Mutating a nanobody against an addiction module component from Niabella

Target sequence: MENNRNNERIVSLQLSNDEAIVLLEWLINFNQEEHSGLFEDQSEKRALWNLEALLEKNVTEILNPDYLEILAKARERLRDDA

Starting nanobody, numbered sequentially along the chain: QVQLQESGGGLVQAGGSLRLSCAASGTLSGLRYIGWYRQAPGKEREFVATIFRYGATNYADSVKGRFTISRDNAKNTVYLQMNSLKPEDTAVYYCAVVLNNPIIPDALDVYWGQGTQVTVSS

Computed backbone of the complex, before any changes:
């Protein structure tokens, strides 16, 4: 029997592989620093931490010995031209 | 500045279990992840399992369901619980810590332990 209290609504989003790689790299660095005055509520920090964790489970490129090259190429493909 | 000491390796019969430990000394500022890798004779070092700063984990397909990585932040220690061991798990197991380089953008500092031998007899 299904328990409605335990059935949290799931929102599914799709990112390209390049978007996921670049976003993960940014989150890893962003979440390691204090950002006084940036957040209105601590729940915003929790959401970003949870997003980082989700990306870490799905973006295996971060574990690749050639990760920095992979990242550089992903950035190049996504970057708007100057 | 980061030193890693692995322990817990040894000889075990197929189907058995071992628990590896990796104790890190020093400050892990800029930590990205801590992981276990292994290298069998005549083969390249391969990824086994990793745990990220906020607790997310990832496993090589060959060990999923059998190995579990965990971390004790109070002790700066990462564990690899290895169950249902097979002869093909025989390897030297290495702990690695990957940090952001504090000075150079887009650079990583990787620290490796000395390795611990795991031998699984049939």
């Amino acid at each position: 029997m299904e328990n409605n209290r335990n059935n949290e609504r799931i929102v599914s989003l799709q990112l390209s592989n390049d978007e996921a790689i670049v976003l993960l790299e940014w989150l890893i660095n962003f979440n390691q620093e204090e950002h006084s005055g940036l957040f209105e509520d601590q729940s915003e920090k929790r959401a970003l931490w949870n997003l980082e964790a989700l990306l870490e489970k799905n973006v295996t490129e971060i574990l690749n010995p050639d990760y920095l090259e992979i990242l550089a190429k992903a950035r190049e493909r996504l970057r708007d031209d100057a | 500045q980061v030193q890693l000491q692995e322990s817990g390796g040894g000889l075990v019969q197929a189907g058995g279990s071992l628990r590896l430990s990796c104790a890190a000394s020093g400050t892990l500022s800029g930590l990205r992840y801590i992981g276990w890798y292994r290298q069998a004779p005549g083969k390249e070092r391969e990824f086994v399992a990793t745990i990220f700063r906020y607790g997310a984990t990832n496993y090589a397909d060959s060990v999923k369901g059998r190995f579990t990585i965990s971390r004790d932040n109070a002790k700066n220690t990462v564990y690899l619980q290895m169950n249902s061991l097979k002869p093909e798990d025989t390897a030297v197991y290495y702990c690695a810590v990957v940090l952001n380089n504090p000075i150079i953008p887009d650079a990583l500092d990787v620290y490796w332990g000395q390795g611990t031998q795991v031998t699984v007899s049939s």

All structures and binding effects described here are predicted by computation, and none is measured in a laboratory.

1. Problem: What does L108A, in the binder's CDR3, do to the starting design? Solution: It scores below the start. L108 rests against target L68, whereas the alanine variant has no reliable modelled pose. Alanine is probably too short to keep this hydrophobic contact.

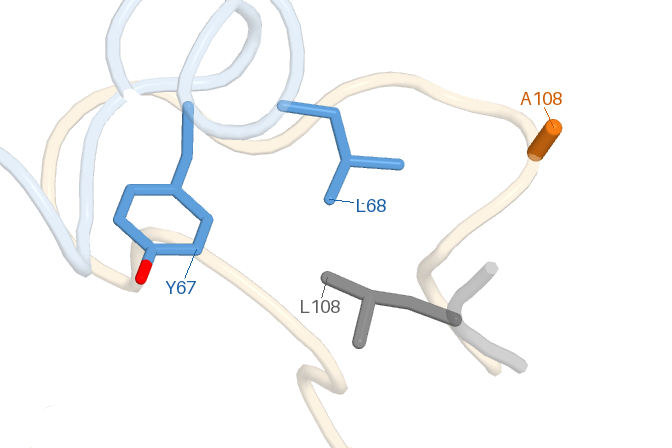
L108A laid onto the earlier pose near target Y67 and L68, with the old side chain gray, the new one orange and target residues blue. These views use one predicted model apiece and draw its polar contacts as dashes; only those that persist from model to model count as bonds in the text.

2. Problem: How does L108I fare at the same position? Solution: It is predicted to be neutral. Isoleucine keeps the contact with target L68 and also reaches Y67. Either large aliphatic side chain seems to serve, and the added contact brings no gain, so L108 stays.

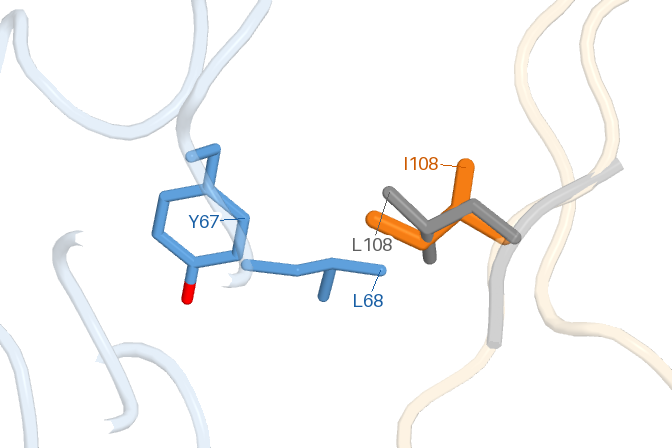
L108I beside target Y67 and L68.

3. Problem: What follows from R32W in CDR1? Solution: The design scores far below the start. R32 forms a salt bridge with target E25 and lies against I28; with tryptophan, the binder cannot be placed with confidence. Lost charge, added bulk or both could be responsible.

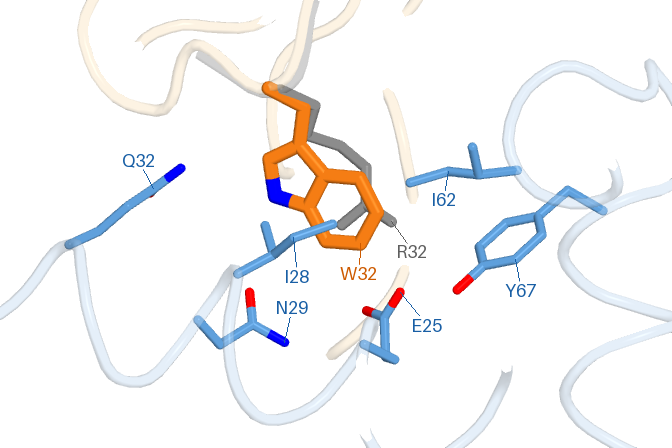
R32W laid onto the earlier pose, with target E25, I28 and their neighbours.

4. Problem: What is the effect of Y33T, also in CDR1? Solution: It is predicted to be deleterious. Y33 presses against target L63, and no dependable pose emerges for the variant. A small threonine likely cannot cover that leucine as an aromatic ring does.

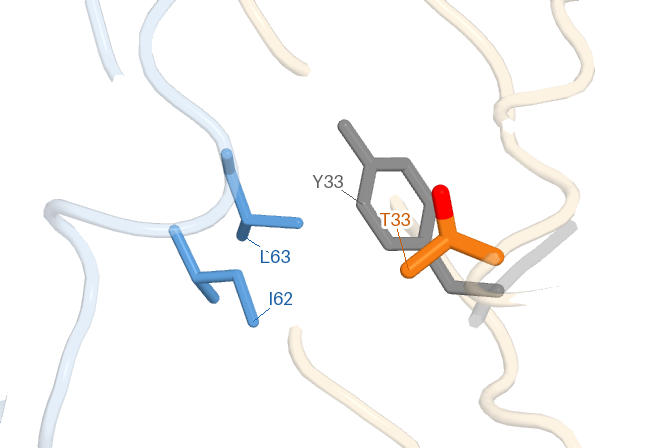
Y33T with target I62 and L63.

5. Problem: How does F52Y in CDR2 compare with the start? Solution: The two score about level. Tyrosine keeps the contacts of F52 with target E56 and I62, reaches L63 and hydrogen bonds to the E56 backbone. Binder N58 also gains packing against target K57. The hydroxyl appears to fit without helping, and F52 is retained.

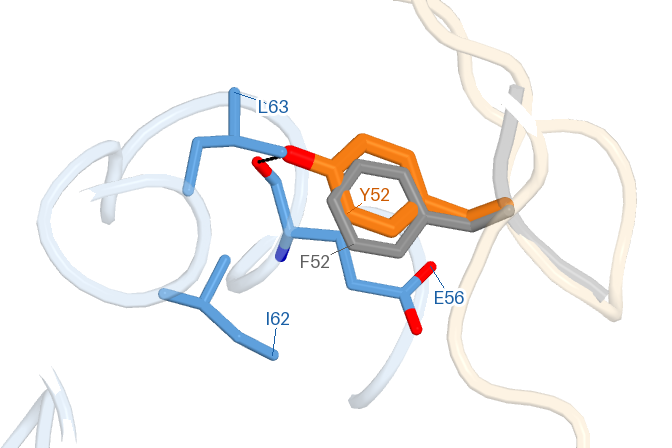
F52Y among target E56, I62 and L63.

6. Problem: What happens with N58S in CDR2? Solution: The mutation is predicted to be neutral and is not kept. The hydrogen bond from N58 to the backbone of target K57 disappears, and serine only grazes target L63, which binder F52 now contacts. That bond may be worth little, or the new packing may offset its loss.

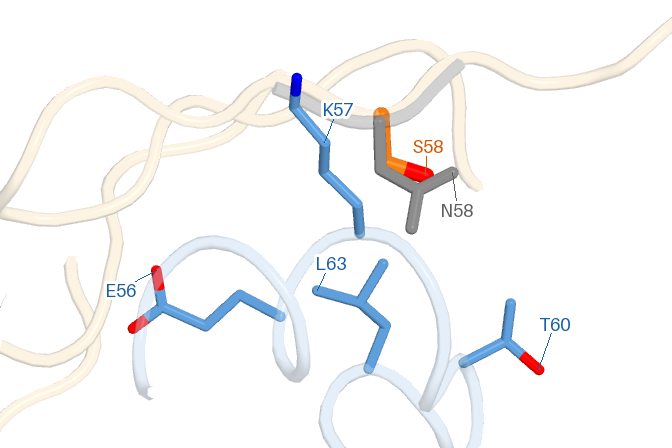
N58S near target E56, K57, T60 and L63.

7. Problem: Where does Y54A in CDR2 leave the design? Solution: It scores about the same, so Y54 remains. Tyrosine contacts target N31, W49 and E52 and hydrogen bonds to the N31 backbone. Alanine gives up N31, keeps W49 and E52, and adds A53. Elsewhere, binder G30 gains a backbone hydrogen bond to target Q32, binder A56 meets target E56, and binder F52 replaces F47 against target L63. These adjustments may compensate for the missing ring.

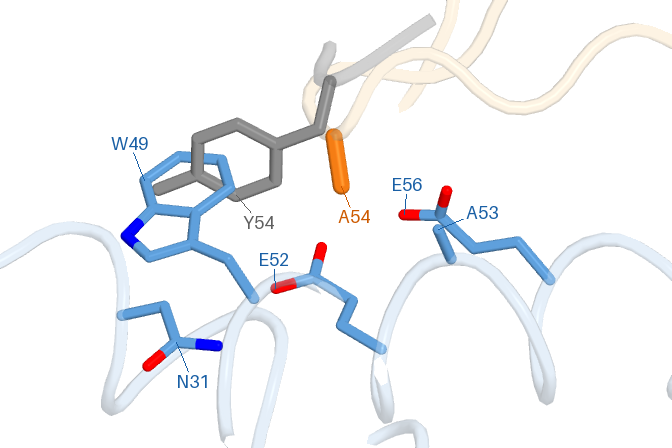
Y54A with target N31, W49, E52, A53 and E56.

8. Problem: What does G30S in CDR1 change? Solution: By the score, essentially nothing, and G30 stays. Glycine and serine both only brush target Q32, which suggests that a small side chain fits at this edge of the interface without contributing.

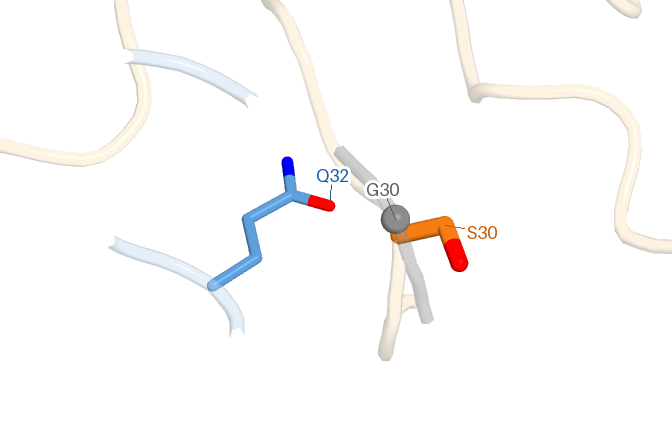
G30S next to target Q32.

9. Problem: How does the design respond to R53L in CDR2? Solution: The predicted effect is neutral, and R53 is kept. Leucine lies against target Q32 as arginine does, while binder A56 picks up target E56. The contact at position 53 apparently needs no positive charge.

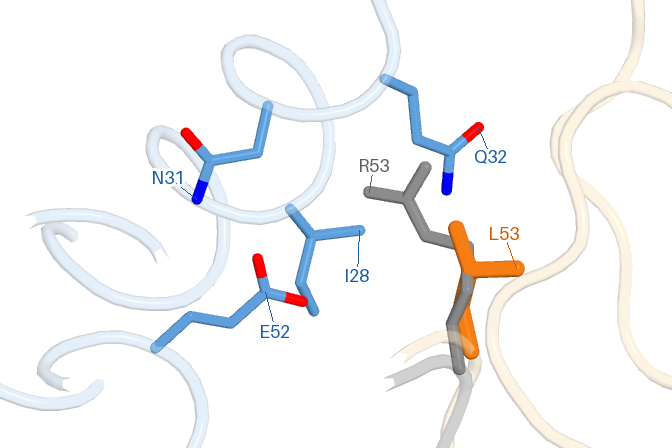
R53L with target I28, N31, Q32 and E52.

10. Problem: What comes of G30L in CDR1? Solution: The design is inferior to the start by the score. G30 has only a glancing contact with target Q32, and the leucine variant yields no trustworthy pose. Since serine is tolerated, leucine's bulk may crowd the site or disturb the loop.

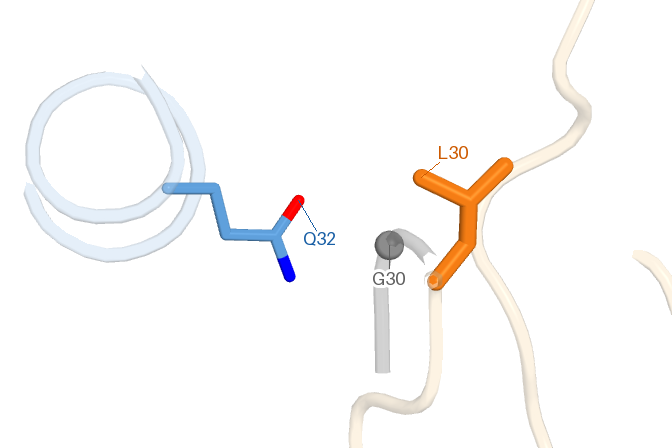
G30L next to target Q32.

11. Problem: How does N58L in CDR2 perform? Solution: It scores above the start and becomes the best design so far. The hydrogen bond to the backbone of target K57 gives way to packing against that residue, which binder A56 now touches too. Lysine has a long hydrocarbon stem that plausibly suits leucine. Serine, which loses the bond without gaining this packing, brings no such benefit.

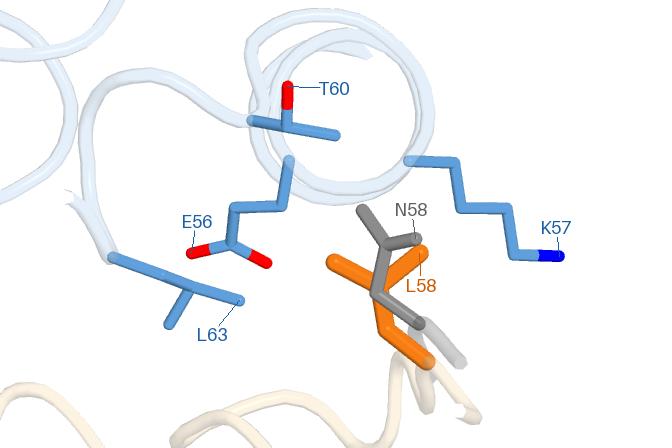
N58L near target E56, K57, T60 and L63.

12. Problem: With N58L in place, what does Y54R do? Solution: It is predicted to be beneficial and is carried forward. Arginine keeps the contact with target W49 but loses tyrosine's contacts with N31 and E52. Binder R53 takes over the hydrogen bond to the target N31 backbone, while binder N100 loses its bond to target Q32. Arginine can pair favorably with a tryptophan ring, but the contacts alone do not explain the gain.

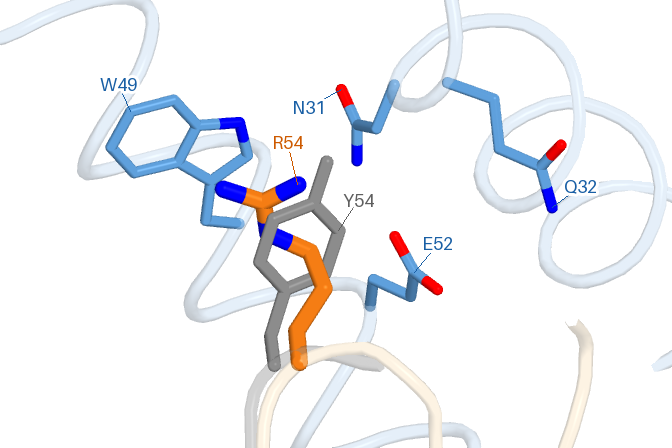
Y54R with target N31, Q32, W49 and E52.

13. Problem: What results from adding A56T, in CDR2, to Y54R+N58L? Solution: The design is superior by the score, making Y54R+A56T+N58L the best design so far. Alanine touches target A53, whereas threonine sits against target E56 and K57 and hydrogen bonds to E56. Its hydroxyl and methyl groups seem well matched to residues with charged tips and nonpolar stems.

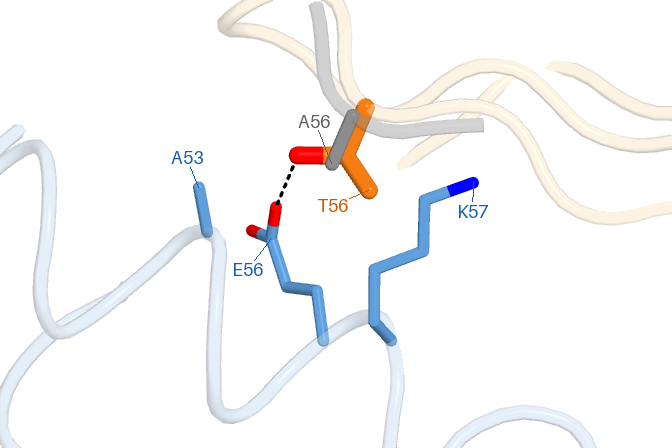
A56T beside target A53, E56 and K57.

14. Problem: How does F52K in CDR2 affect the best design so far? Solution: It is predicted to be strongly deleterious. F52 lies against target E56 and I62, and the lysine variant has no convincing pose. Although lysine could in principle pair with the glutamate, this spot appears to need a nonpolar ring more than a charge.

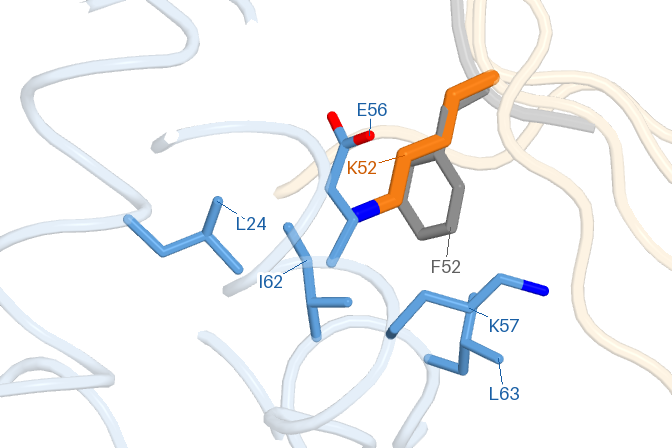
F52K laid onto the earlier pose, with target L24, E56, K57, I62 and L63.

15. Problem: What is the outcome of R54L in CDR2? Solution: It scores on a par with the best design so far, so R54 stays. Leucine holds the contact with target W49 and adds E52. This suggests that covering the tryptophan matters more here than carrying a positive charge.

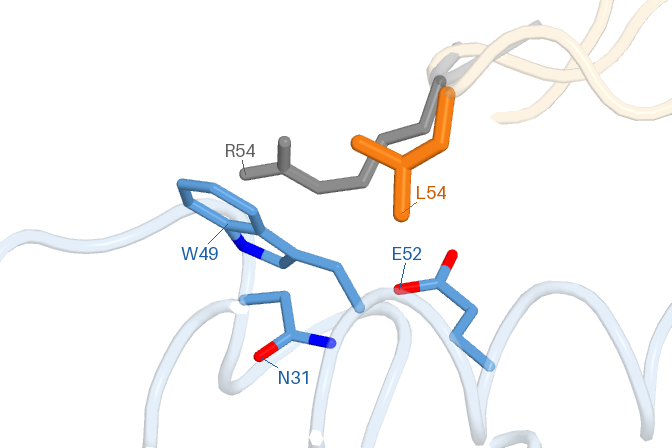
R54L with target N31, W49 and E52.

16. Problem: How does R32M in CDR1 turn out? Solution: The design is far inferior by the score. Methionine still touches target I28 and also reaches I62, but cannot form the salt bridge with E25. With both methionine and tryptophan faring so poorly, the charge pair is probably the main contribution of R32.

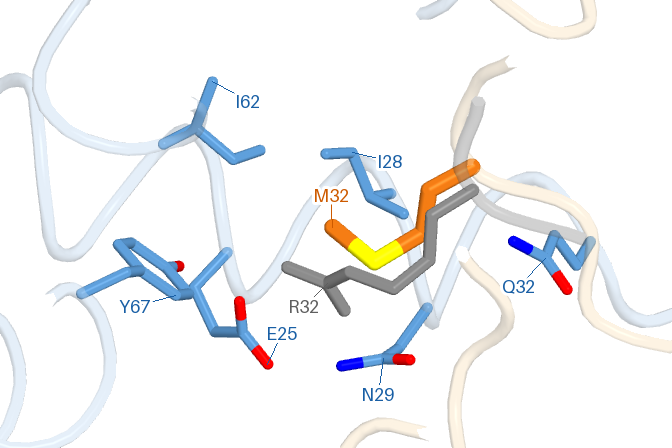
R32M with target E25, I28, I62 and their neighbours.

17. Problem: What does F52W do in CDR2? Solution: It scores far below the best design so far. Tryptophan keeps target E56 and I62 and extends to I28, but binder T50 loses contact with target L63. Given that tyrosine is tolerated in the starting design, the double ring may be too large, shifting the neighbouring packing.

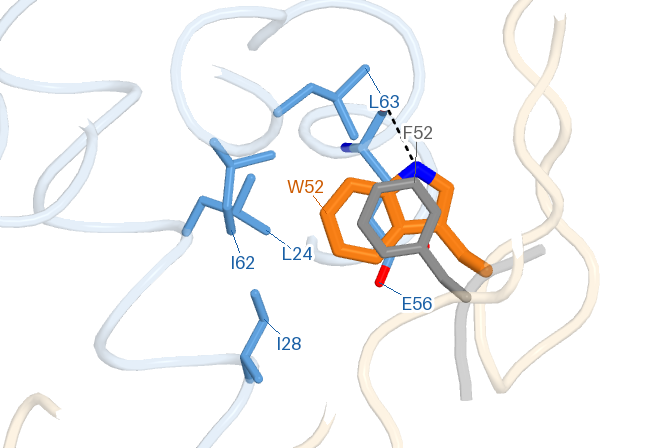
F52W among target L24, I28, E56, I62 and L63.

18. Problem: What effect does R54H have in CDR2? Solution: It is predicted to be highly deleterious. Arginine rests on target W49, while histidine only skims N31, W49 and E52. Tyrosine, alanine and leucine all maintain packing with W49, so loosening it is a plausible cause, though the size of the drop is hard to explain.

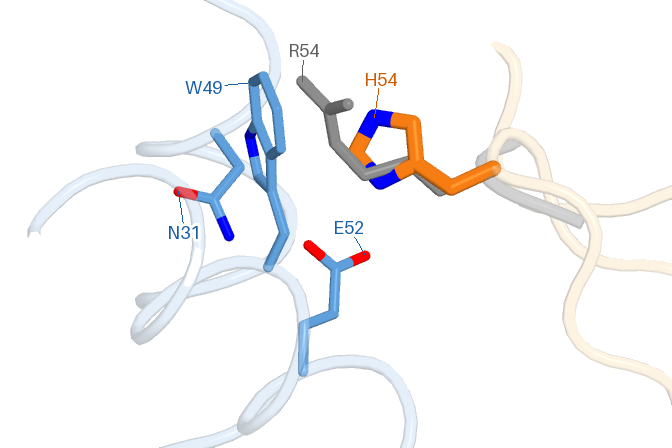
R54H with target N31, W49 and E52.

The best design overall is Y54R+A56T+N58L. It scores far above the start, and its interface is predicted with moderate confidence.

Final sequence: QVQLQESGGGLVQAGGSLRLSCAASGTLSGLRYIGWYRQAPGKEREFVATIFRRGTTLYADSVKGRFTISRDNAKNTVYLQMNSLKPEDTAVYYCAVVLNNPIIPDALDVYWGQGTQVTVSS

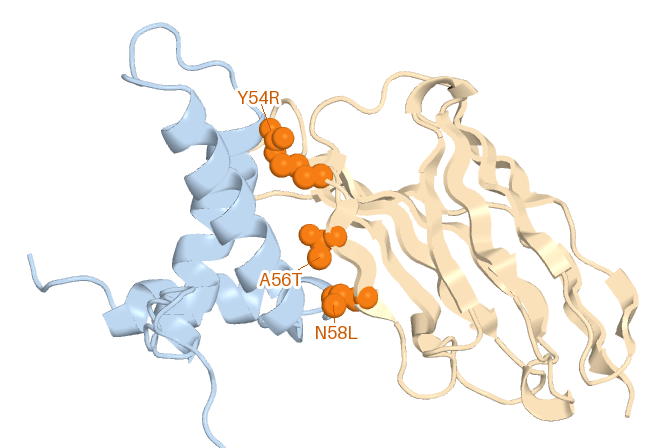
The whole final complex, with the target pale blue, the binder pale orange and the side chains of Y54R+A56T+N58L as orange spheres.

Against this target, the predictions favor arginine at binder position 32 to pair with target E25, a single aromatic ring at 52 against target E56 and I62, tyrosine at 33 over target L63, and leucine or isoleucine at 108 against target L68. The predicted gains come from CDR2: arginine or leucine at 54 on target W49, threonine at 56 bonding to target E56, and leucine at 58 along target K57. In the model, binder N100 also bonds to target N29, and binder D106 pairs with target R75 while lying near the like-charged E25, but neither position is tested.

The predictions disfavor hydrophobic replacements for binder R32, lysine or tryptophan at 52, histidine at 54, small side chains at 33 or 108, and a bulky one at 30. Extra contacts alone are a poor guide: the favored designs keep the salt bridge to target E25 and fit each packing site with a side chain of suitable size.